Tuning a helical minibinder against a SAM domain

The site on this SAM domain-containing protein from Euteleostomi poses a mixed chemical problem. Exposed leucines and a glycine sit among lysines, an arginine and a glutamate, so a binder has to cover a greasy patch while accommodating charges of both signs. All the structures and binding effects below come from computation, and none from measurement.

Target sequence: MKVTMETKTNDSAEVKSPAENGQTLDTVHWSVSDVACYFRGRGFEVEANAFQDQEIDGKSLLLMTRNDVLTGMKIKLGPALKIYEYHIKPFQARHLNNAA

Starting binder sequence: SPSKKEIKAAILDVMFIIADILMEIHAYIMKKLGKDTEKNKLKFQNMLIEAYDAGEKRTDEVLAAMN

Predicted structure:
């Protein structure tokens, strides 16, 4: 399936910080800028640029497959694995728990 | 002494570095052979991802067996 990454909307006014919703690191309301800022703050400058160029917002993070991250973002494998395992996978797991 | 979480993180961090080194070495070799194509890069990358998954799984098994 081609994940369009185009499902985001212009509702960026709702997303300010990972911690604002009382649930650690639920990204559903993050803007493209919030996603890029998050990864830059963790030392992923090149990768944050790639995410911003692909217009990845917080909803997109929750919909990305592993292959989208490891192969589709055109970033080096090591950082891609680290981003997936330490950030995206935990975001998705936490969001699924909230939806249950 | 380090926690299981810290031990796993250290192991995975080493694996991330090794994966990037192996990608660079593979790209160099393939360039010399005239086979530096996107298809060949993705084939090798998928092989490394499979190896990473096996290593993470083995790490989890070893750590789960520790007191």
């Amino acid at each position: 399936m081609k994940v369009t990454m185009e499902t985001k909307t212009n509702d960026s006014a709702e997303v300010k910080s990972p911690a604002e919703n009382g649930q650690t690191l639920d990204t559903v309301h993050w803007s493209v800028s919030d996603v890029a800022c998050y990864f830059r703050g963790r030392g992923f400058e090149v990768e944050a640029n790639a995410f911003q160029d692909q217009e990845i917002d917080g909803k997109s993070l929750l919909l990305m497959t592993r292959n989208d991250v490891l192969t589709g973002m055109k970033i080096k494998l090591g950082p891609a694995l680290k981003i997936y395992e330490y950030h995206i996978k935990p975001f998705q797991a936490r969001h699924l728990n909230n939806a249950a | 002494s380090p926690s299981k979480k810290e031990i796993k993180a250290a192991i995975l961090d080493v694996m991330f570095i090794i994966a990037d080194i192996l990608m660079e070495i593979h790209a160099y070799i393939m360039k010399k052979l005239g086979k530096d194509t996107e298809k060949n890069k993705l084939k090798f990358q998928n092989m490394l991802i499979e190896a990473y998954d096996a290593g993470e799984k083995r790490t989890d098994e070893v750590l789960a067996a520790m007191n």

The binder has 67 residues and meets the target with two helices. In the starting model, helix 1 (including Asp13, Phe16, Ala19 and Asp20) faces the target's Leu77, Gly78, Leu81, Lys82 and Tyr86. Helix 2 (including Gln45, Leu48, Ile49, Tyr52 and Asp53) faces its Arg66, Leu70, Thr71, Leu77, Leu81 and Glu85. Each round alters the best design so far, which I call the template, and every change is to a binder residue.

Round 1. F16Y adds a hydroxyl to a helix 1 ring that rests against the target's Gly78, Leu81, Lys82 and Tyr86. The modeled complex suggests that this loosens binding relative to the template. Tyr16 keeps all four neighbors, but the binder's Tyr52 loses contact with the target's Glu85. The hydroxyl gains no hydrogen bond here, so it may disturb its surroundings for nothing in return.

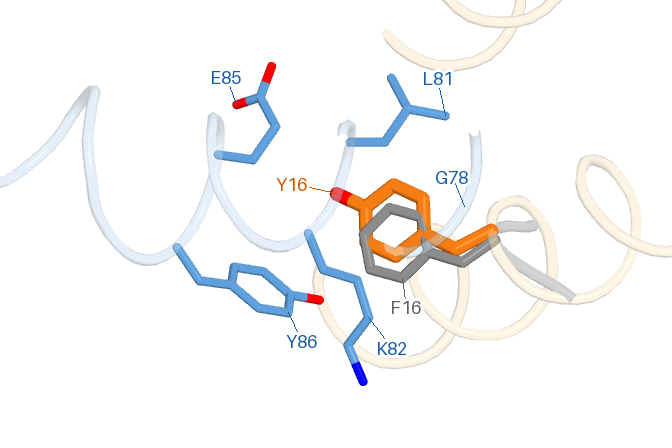
F16Y beside target Gly78, Leu81, Lys82, Glu85 and Tyr86, with the old side chain gray, the new one orange and the target's residues blue. Throughout, dashed lines are the polar contacts of just the one model drawn; the text follows the consensus of the predictions, so the two can differ.

Round 2. L12W replaces a helix 1 leucine that only grazes the target's Tyr86. The variant is predicted to perform worse than the template. Tryptophan makes no more than the same glancing contact, so the extra bulk seems to buy nothing, though the contacts don't explain why it costs anything.

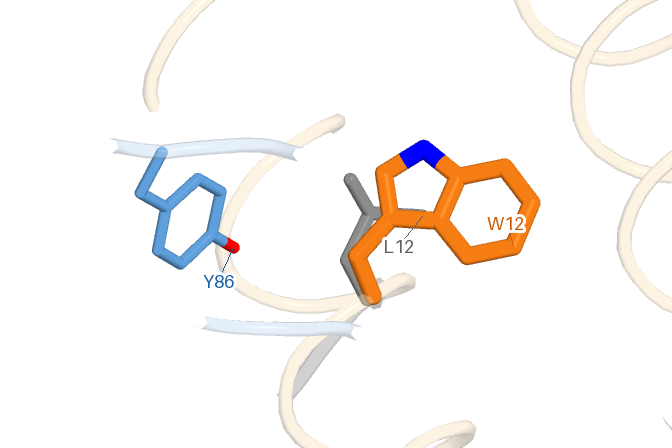
L12W next to target Tyr86.

Round 3. L12K puts a positive charge in place of that same leucine at the edge of the target's Tyr86. Under this change, predicted binding is better. Lys12 forms a salt bridge with the target's Glu85, which suggests that this position is better used for pairing charges than for burying hydrophobic surface. L12K goes into the template.

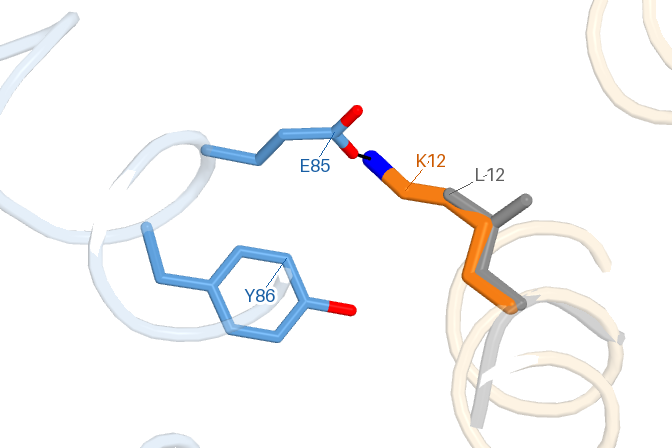
L12K with target Glu85 and Tyr86, the old binder overlaid on the new pose.

Round 4. F16Y is tried with Lys12 now present, while Phe16 still lies against the target's Gly78, Leu81, Lys82 and Tyr86. My guess from the model is that it weakens binding. Tyr16 loses touch with Gly78, and the binder's Tyr52 gives up both its packing and its hydrogen bond with the target's Glu85. In this setting the hydroxyl again appears to unsettle a neighbor without finding a partner.

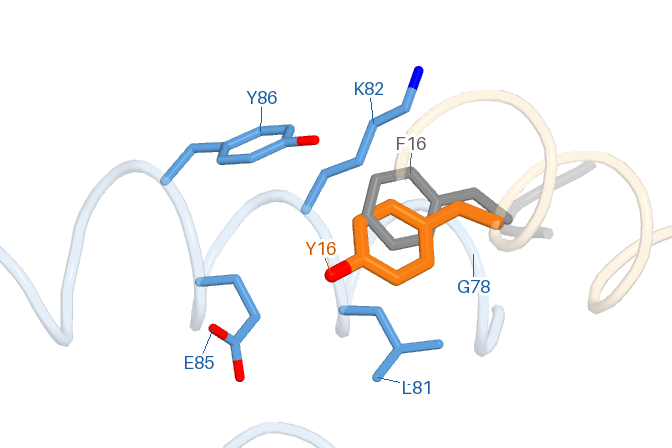
F16Y among target Gly78, Leu81, Lys82, Glu85 and Tyr86.

Round 5. E24R reverses the charge of a helix 1 glutamate that forms a salt bridge with the target's Lys76. In silico, this should lower affinity. Arg24 finds no lasting contact with the target. The likely cost is the lost ion pair, perhaps along with repulsion from the lysine.

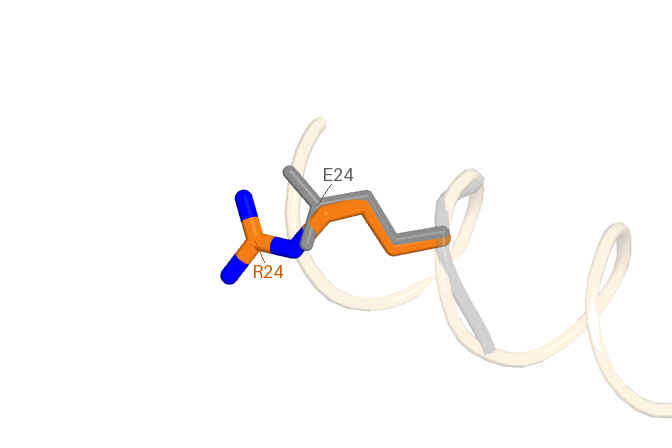
E24R, with the old binder overlaid on the new pose and no target residue near enough to draw.

Round 6. K12E/F16D makes two positions acidic: Lys12, which pairs with the target's Glu85, and Phe16, which covers its Gly78, Leu81, Lys82 and Tyr86. This probably leaves the binder holding on far less tightly, as computed. The model cannot place it reliably, so there are no new contacts to read. Repulsion from Glu85 and a charge replacing the ring are both plausible causes, and this round cannot separate them.

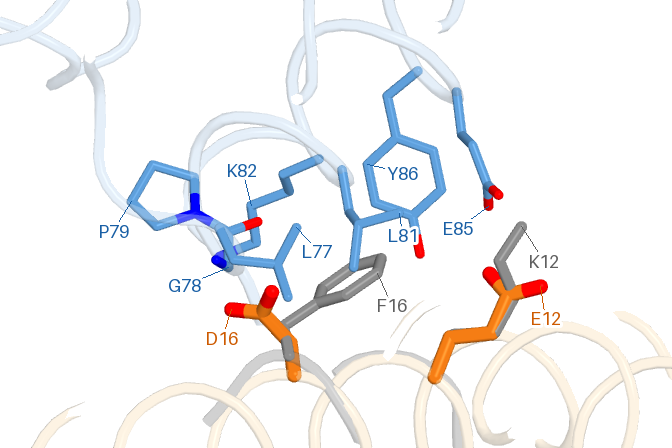
K12E/F16D overlaid on the template's pose, near target Leu77, Gly78, Leu81, Lys82, Glu85 and Tyr86.

Round 7. A19L/Q45K alters one residue on each helix. Both Ala19 and Gln45 touch the target's Leu77, and Gln45 also hydrogen-bonds to its Thr71 and the backbone of its Leu70. The modeled complex suggests that the pair tightens binding. Leu19 stays on Leu77, while Lys45 keeps the backbone bond and lies against Thr71 and Leu77. Elsewhere the binder's Asp13 gains a salt bridge to the target's Lys82, its Leu42 reaches Thr71, and its Met23 leaves Leu77. Fuller enclosure of Leu77 may be the reason, but neither change can be credited alone. Both join the template.

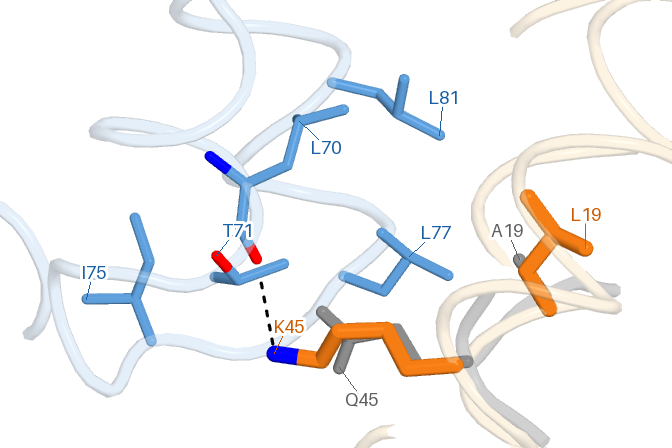
A19L/Q45K around target Leu70, Thr71, Ile75, Leu77 and Leu81.

Round 8. F16L puts an aliphatic side chain in place of the ring that spans the target's Gly78, Leu81, Lys82 and Tyr86. Against the target, this variant is expected to do worse than the template. Leu16 keeps the first three contacts but misses Tyr86, and the binder also loses the Asp13 salt bridge and Leu48's contact with the target's Leu77. Hydrophobicity alone is apparently not enough, and the breadth of a ring may matter.

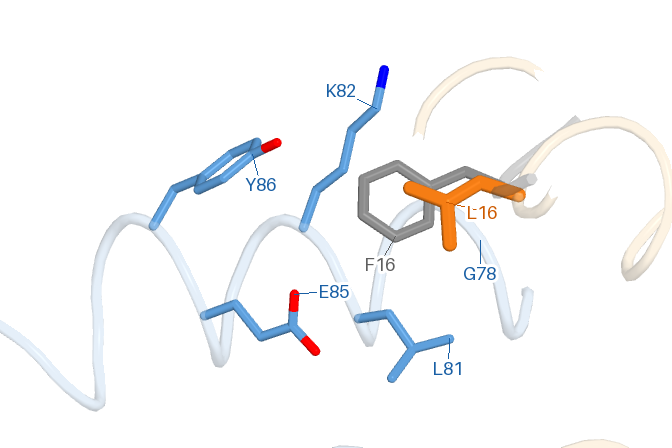
F16L facing target Gly78, Leu81, Lys82, Glu85 and Tyr86.

Round 9. K12M/F16Q replaces Lys12, which bridges to the target's Glu85 and leans on its Tyr86, along with Phe16 on the patch from Gly78 to Tyr86. With these changes, modeled binding is much worse. Met12 makes no stable contact, Gln16 reaches only Gly78, Leu81 and Lys82, and the binder's Tyr52 lets go of Glu85. Losing the charge and losing the ring could each contribute.

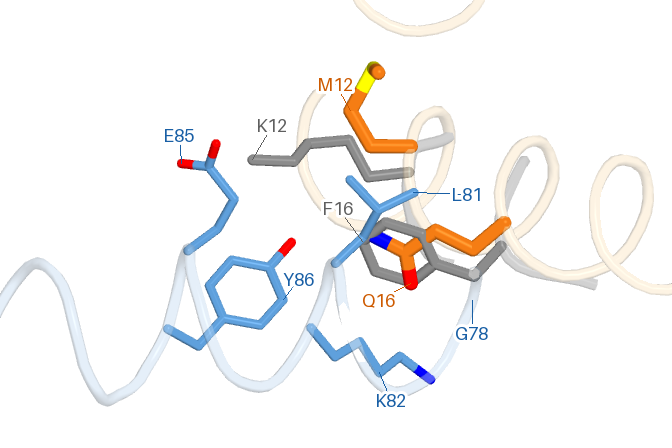
K12M/F16Q near target Gly78, Leu81, Lys82, Glu85 and Tyr86.

Round 10. D20Y replaces a helix 1 aspartate that sits against the target's Lys76 and hydrogen-bonds to the backbone of its Leu77 and Gly78. My reading of the prediction is that this greatly weakens binding. No trustworthy bound arrangement emerges. A short carboxylate is well suited to accepting bonds from backbone NH groups where a helix begins, and a bulky tyrosine presumably cannot do that job.

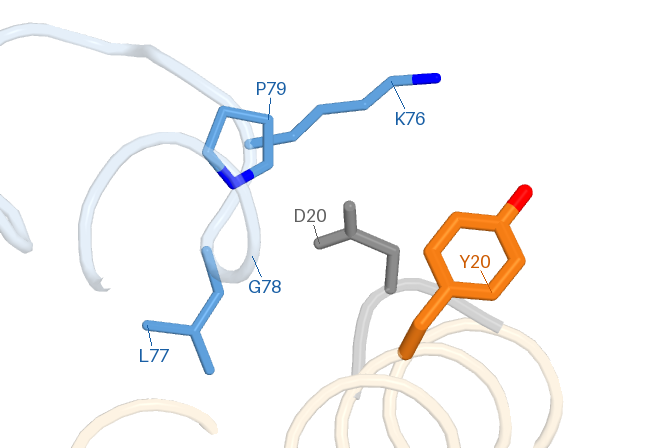
D20Y at target Lys76, Leu77, Gly78 and Pro79.

Round 11. F16S puts a small polar residue in place of the ring on the target's Gly78, Leu81, Lys82 and Tyr86. In silico, affinity should fall sharply. The binder docks differently, with Ser16 making a backbone hydrogen bond to the target's Arg66. I infer that a large side chain here helps hold the original orientation.

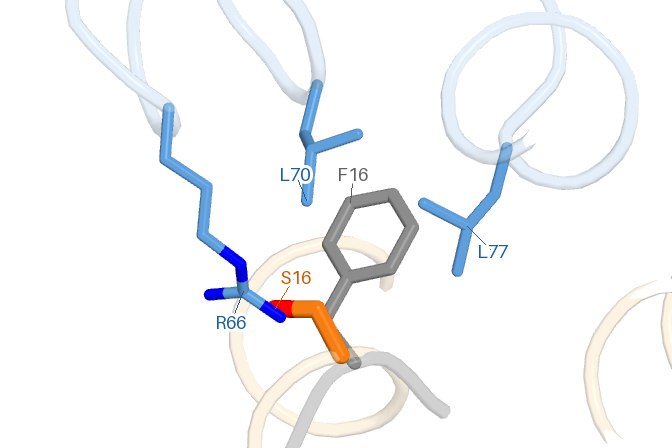
F16S with target Arg66, Leu70 and Leu77, the old binder overlaid on the new pose.

Round 12. D20E/K45I lengthens Asp20, which bonds to the backbone of the target's Leu77 and Gly78. It also replaces Lys45, which bonds to the Leu70 backbone and touches Thr71 and Leu77. The binder probably ends up much less tightly bound, according to the model. Glu20 keeps the backbone bonds but shifts from Lys76 toward Gly78 and Pro79, and Ile45 retains only Leu77. The salt bridges from the binder's Asp13 and Glu24 vanish, as does Phe16's contact with Gly78. The longer acid may displace helix 1, and isoleucine has no side-chain donor for Leu70, so either could be responsible.

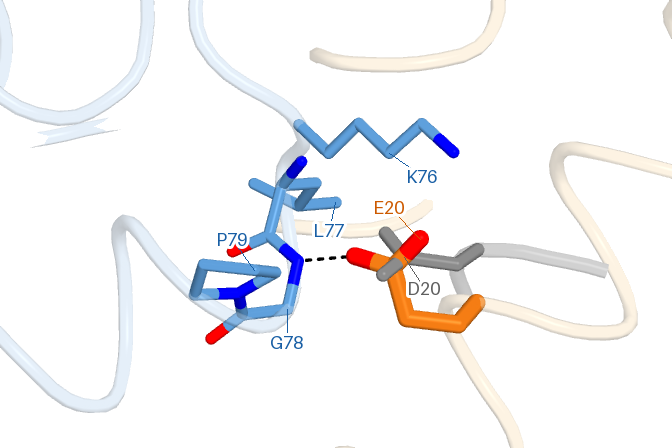
D20E beside target Lys76, Leu77, Gly78 and Pro79.

Round 13. F16Y is made on the template carrying Lys12, Leu19 and Lys45, where Phe16 contacts the target's Gly78, Leu81, Lys82 and Tyr86. The modeled complex suggests that it tightens binding. Tyr16 gives up Tyr86 but hydrogen-bonds to Glu85, and the binder's Tyr52 keeps its hold there too. Unlike in rounds 1 and 4, the hydroxyl has a partner, perhaps because A19L/Q45K subtly reseats the helices. F16Y is carried forward.

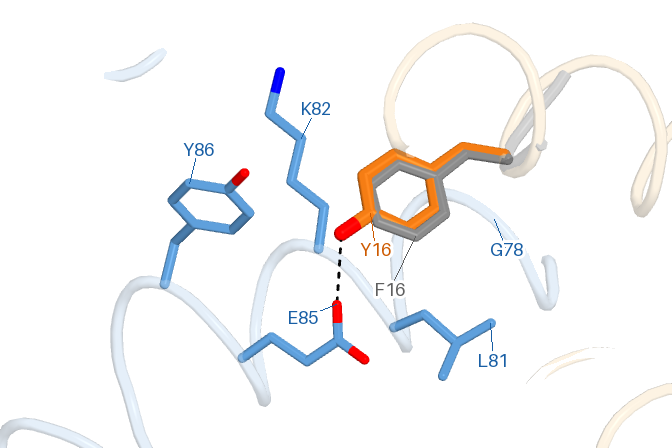
F16Y alongside target Gly78, Leu81, Lys82, Glu85 and Tyr86.

Round 14. Y16E substitutes an acid for the tyrosine that covers the target's Gly78, Leu81 and Lys82 and bonds to its Glu85. The variant is computed to perform far worse than the template. Glu16 touches the same three residues and even forms a salt bridge with Lys82, but the binder's Tyr52 loses Glu85 and its Leu48 loses Leu77. One new ion pair seems poor compensation for a missing ring and a negative charge near Glu85.

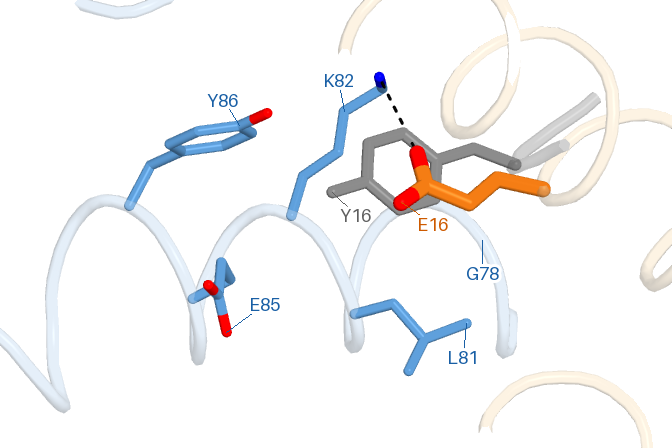
Y16E among target Gly78, Leu81, Lys82, Glu85 and Tyr86.

Round 15. L19V shortens a side chain that rests on the target's Leu77. Under this change, expected binding is much worse. Val19 still touches Leu77, yet the binder's Asp13 loses its salt bridge, and Tyr16 and Tyr52 both lose their hydrogen bonds to the target's Glu85. Leucine's reach may set the spacing that those polar contacts need, and beta-branched valine is also less comfortable in a helix.

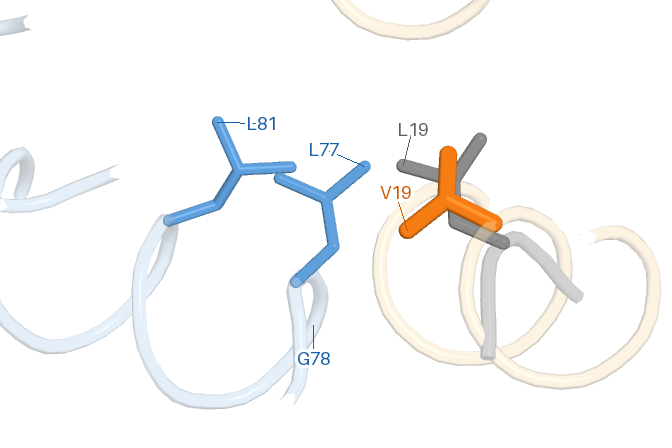
L19V by target Leu77, Gly78 and Leu81.

Round 16. K12T replaces the lysine paired with the target's Glu85. My guess, going by the model, is that this weakens binding a great deal. Thr12 merely brushes the target's Tyr86, and both Tyr16 and Tyr52 of the binder lose their bonds to Glu85. The lysine may therefore hold that glutamate where the two tyrosines can reach it.

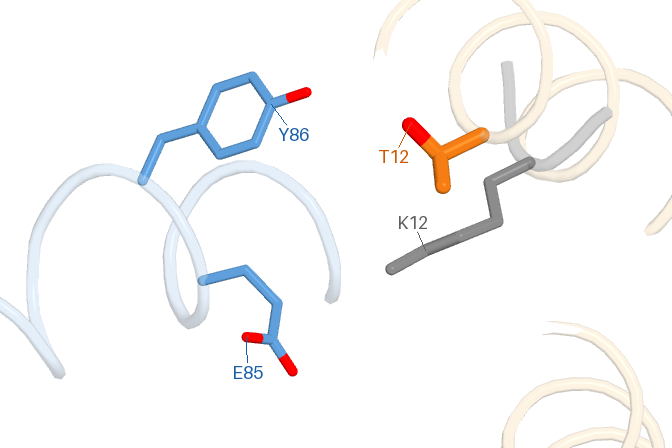
K12T near target Glu85 and Tyr86.

Round 17. Y16H/E56Q changes Tyr16, which covers the target's Gly78, Leu81 and Lys82 and bonds to Glu85, and neutralizes helix 2's Glu56, which sits near that same acid. In silico, the pair should lower affinity steeply. The prediction settles on no dependable complex. Since removing a like charge ought to be tolerable, I suspect the smaller, more polar histidine, but neither change is tested alone.

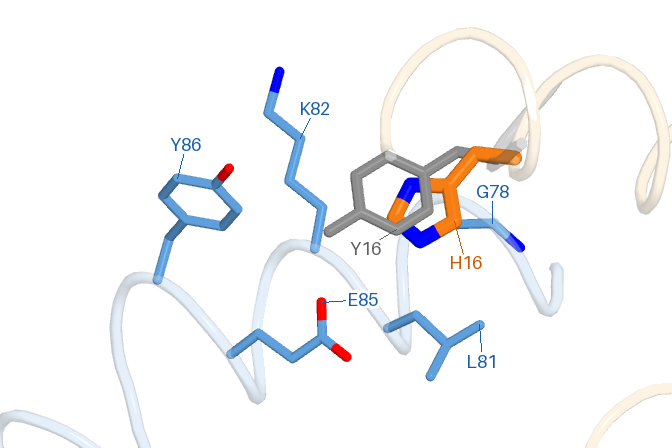
Y16H overlaid on the template's pose, with target Gly78, Leu81, Lys82, Glu85 and Tyr86.

Round 18. D20E by itself adds one methylene to the acid that touches the target's Lys76 and bonds to its Leu77 and Gly78 backbone. The predicted result is a binder that probably holds far less tightly. Glu20 lies against Lys76 and Pro79 and makes neither backbone bond. The charge is unchanged, so together with round 12 this points to side-chain length being critical.

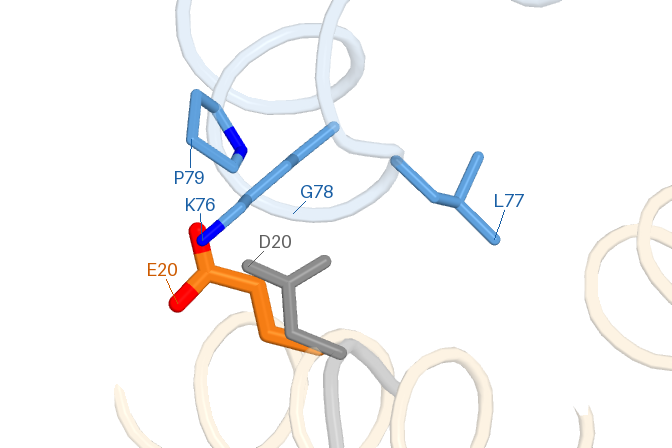
D20E next to target Lys76, Leu77, Gly78 and Pro79.

Round 19. K12A/L48D replaces Lys12, the partner of the target's Glu85, and Leu48, which lies against its Leu77 from helix 2. The modeling suggests that this loosens binding severely, and it yields no credible docking. Deleting the salt bridge and pressing a carboxylate against a leucine could both hurt, in unknown proportions.

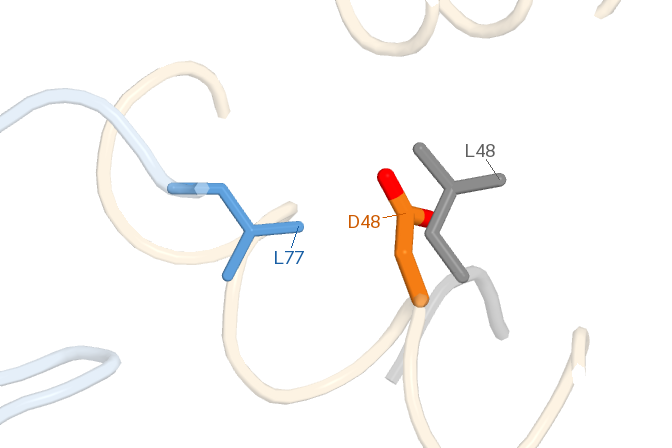
L48D overlaid on the template's pose, beside target Leu77.

The best design overall is the template from round 13, carrying L12K/F16Y/A19L/Q45K. It is predicted to bind far better than the starting design, with a confidently modeled interface.

Final binder sequence: SPSKKEIKAAIKDVMYIILDILMEIHAYIMKKLGKDTEKNKLKFKNMLIEAYDAGEKRTDEVLAAMN

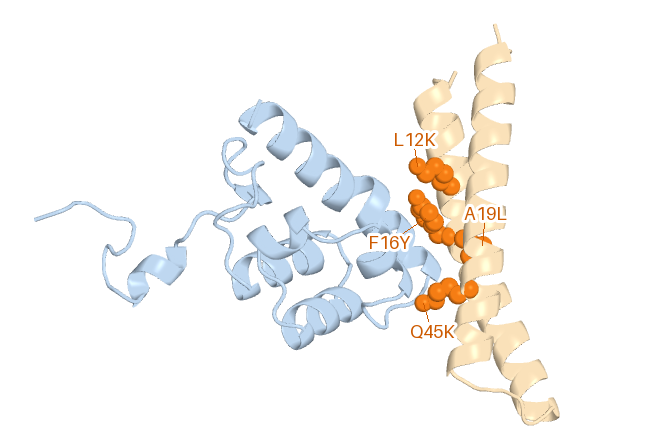
The whole final complex, with the target pale blue, the binder pale orange and the side chains that differ from the start as orange spheres.

For this target, the predictions favor a hydrophobic collar around its Leu77, built from the binder's Leu19, Leu48, Ile49 and the stem of Lys45, whose tip can bond to the target's Leu70 backbone. Binder position 20 wants aspartate for the backbone of the target's Leu77 and Gly78. Position 16 wants a large aromatic ring over the target's Gly78, Leu81 and Lys82, with tyrosine preferred only when its hydroxyl reaches Glu85. That glutamate is best met by Lys12 together with Tyr16 and Tyr52. Around the rim, the models pair the binder's Asp13 and Asp53 with the target's Lys82 and Arg66, and prefer glutamate to arginine at position 24, near its Lys76.

The predictions argue against small, aliphatic or acidic residues at 16, a longer or bulkier one at 20, valine at 19, and giving up the positive charge at 12. Acid at 48 looks risky too, though it appears only alongside another change.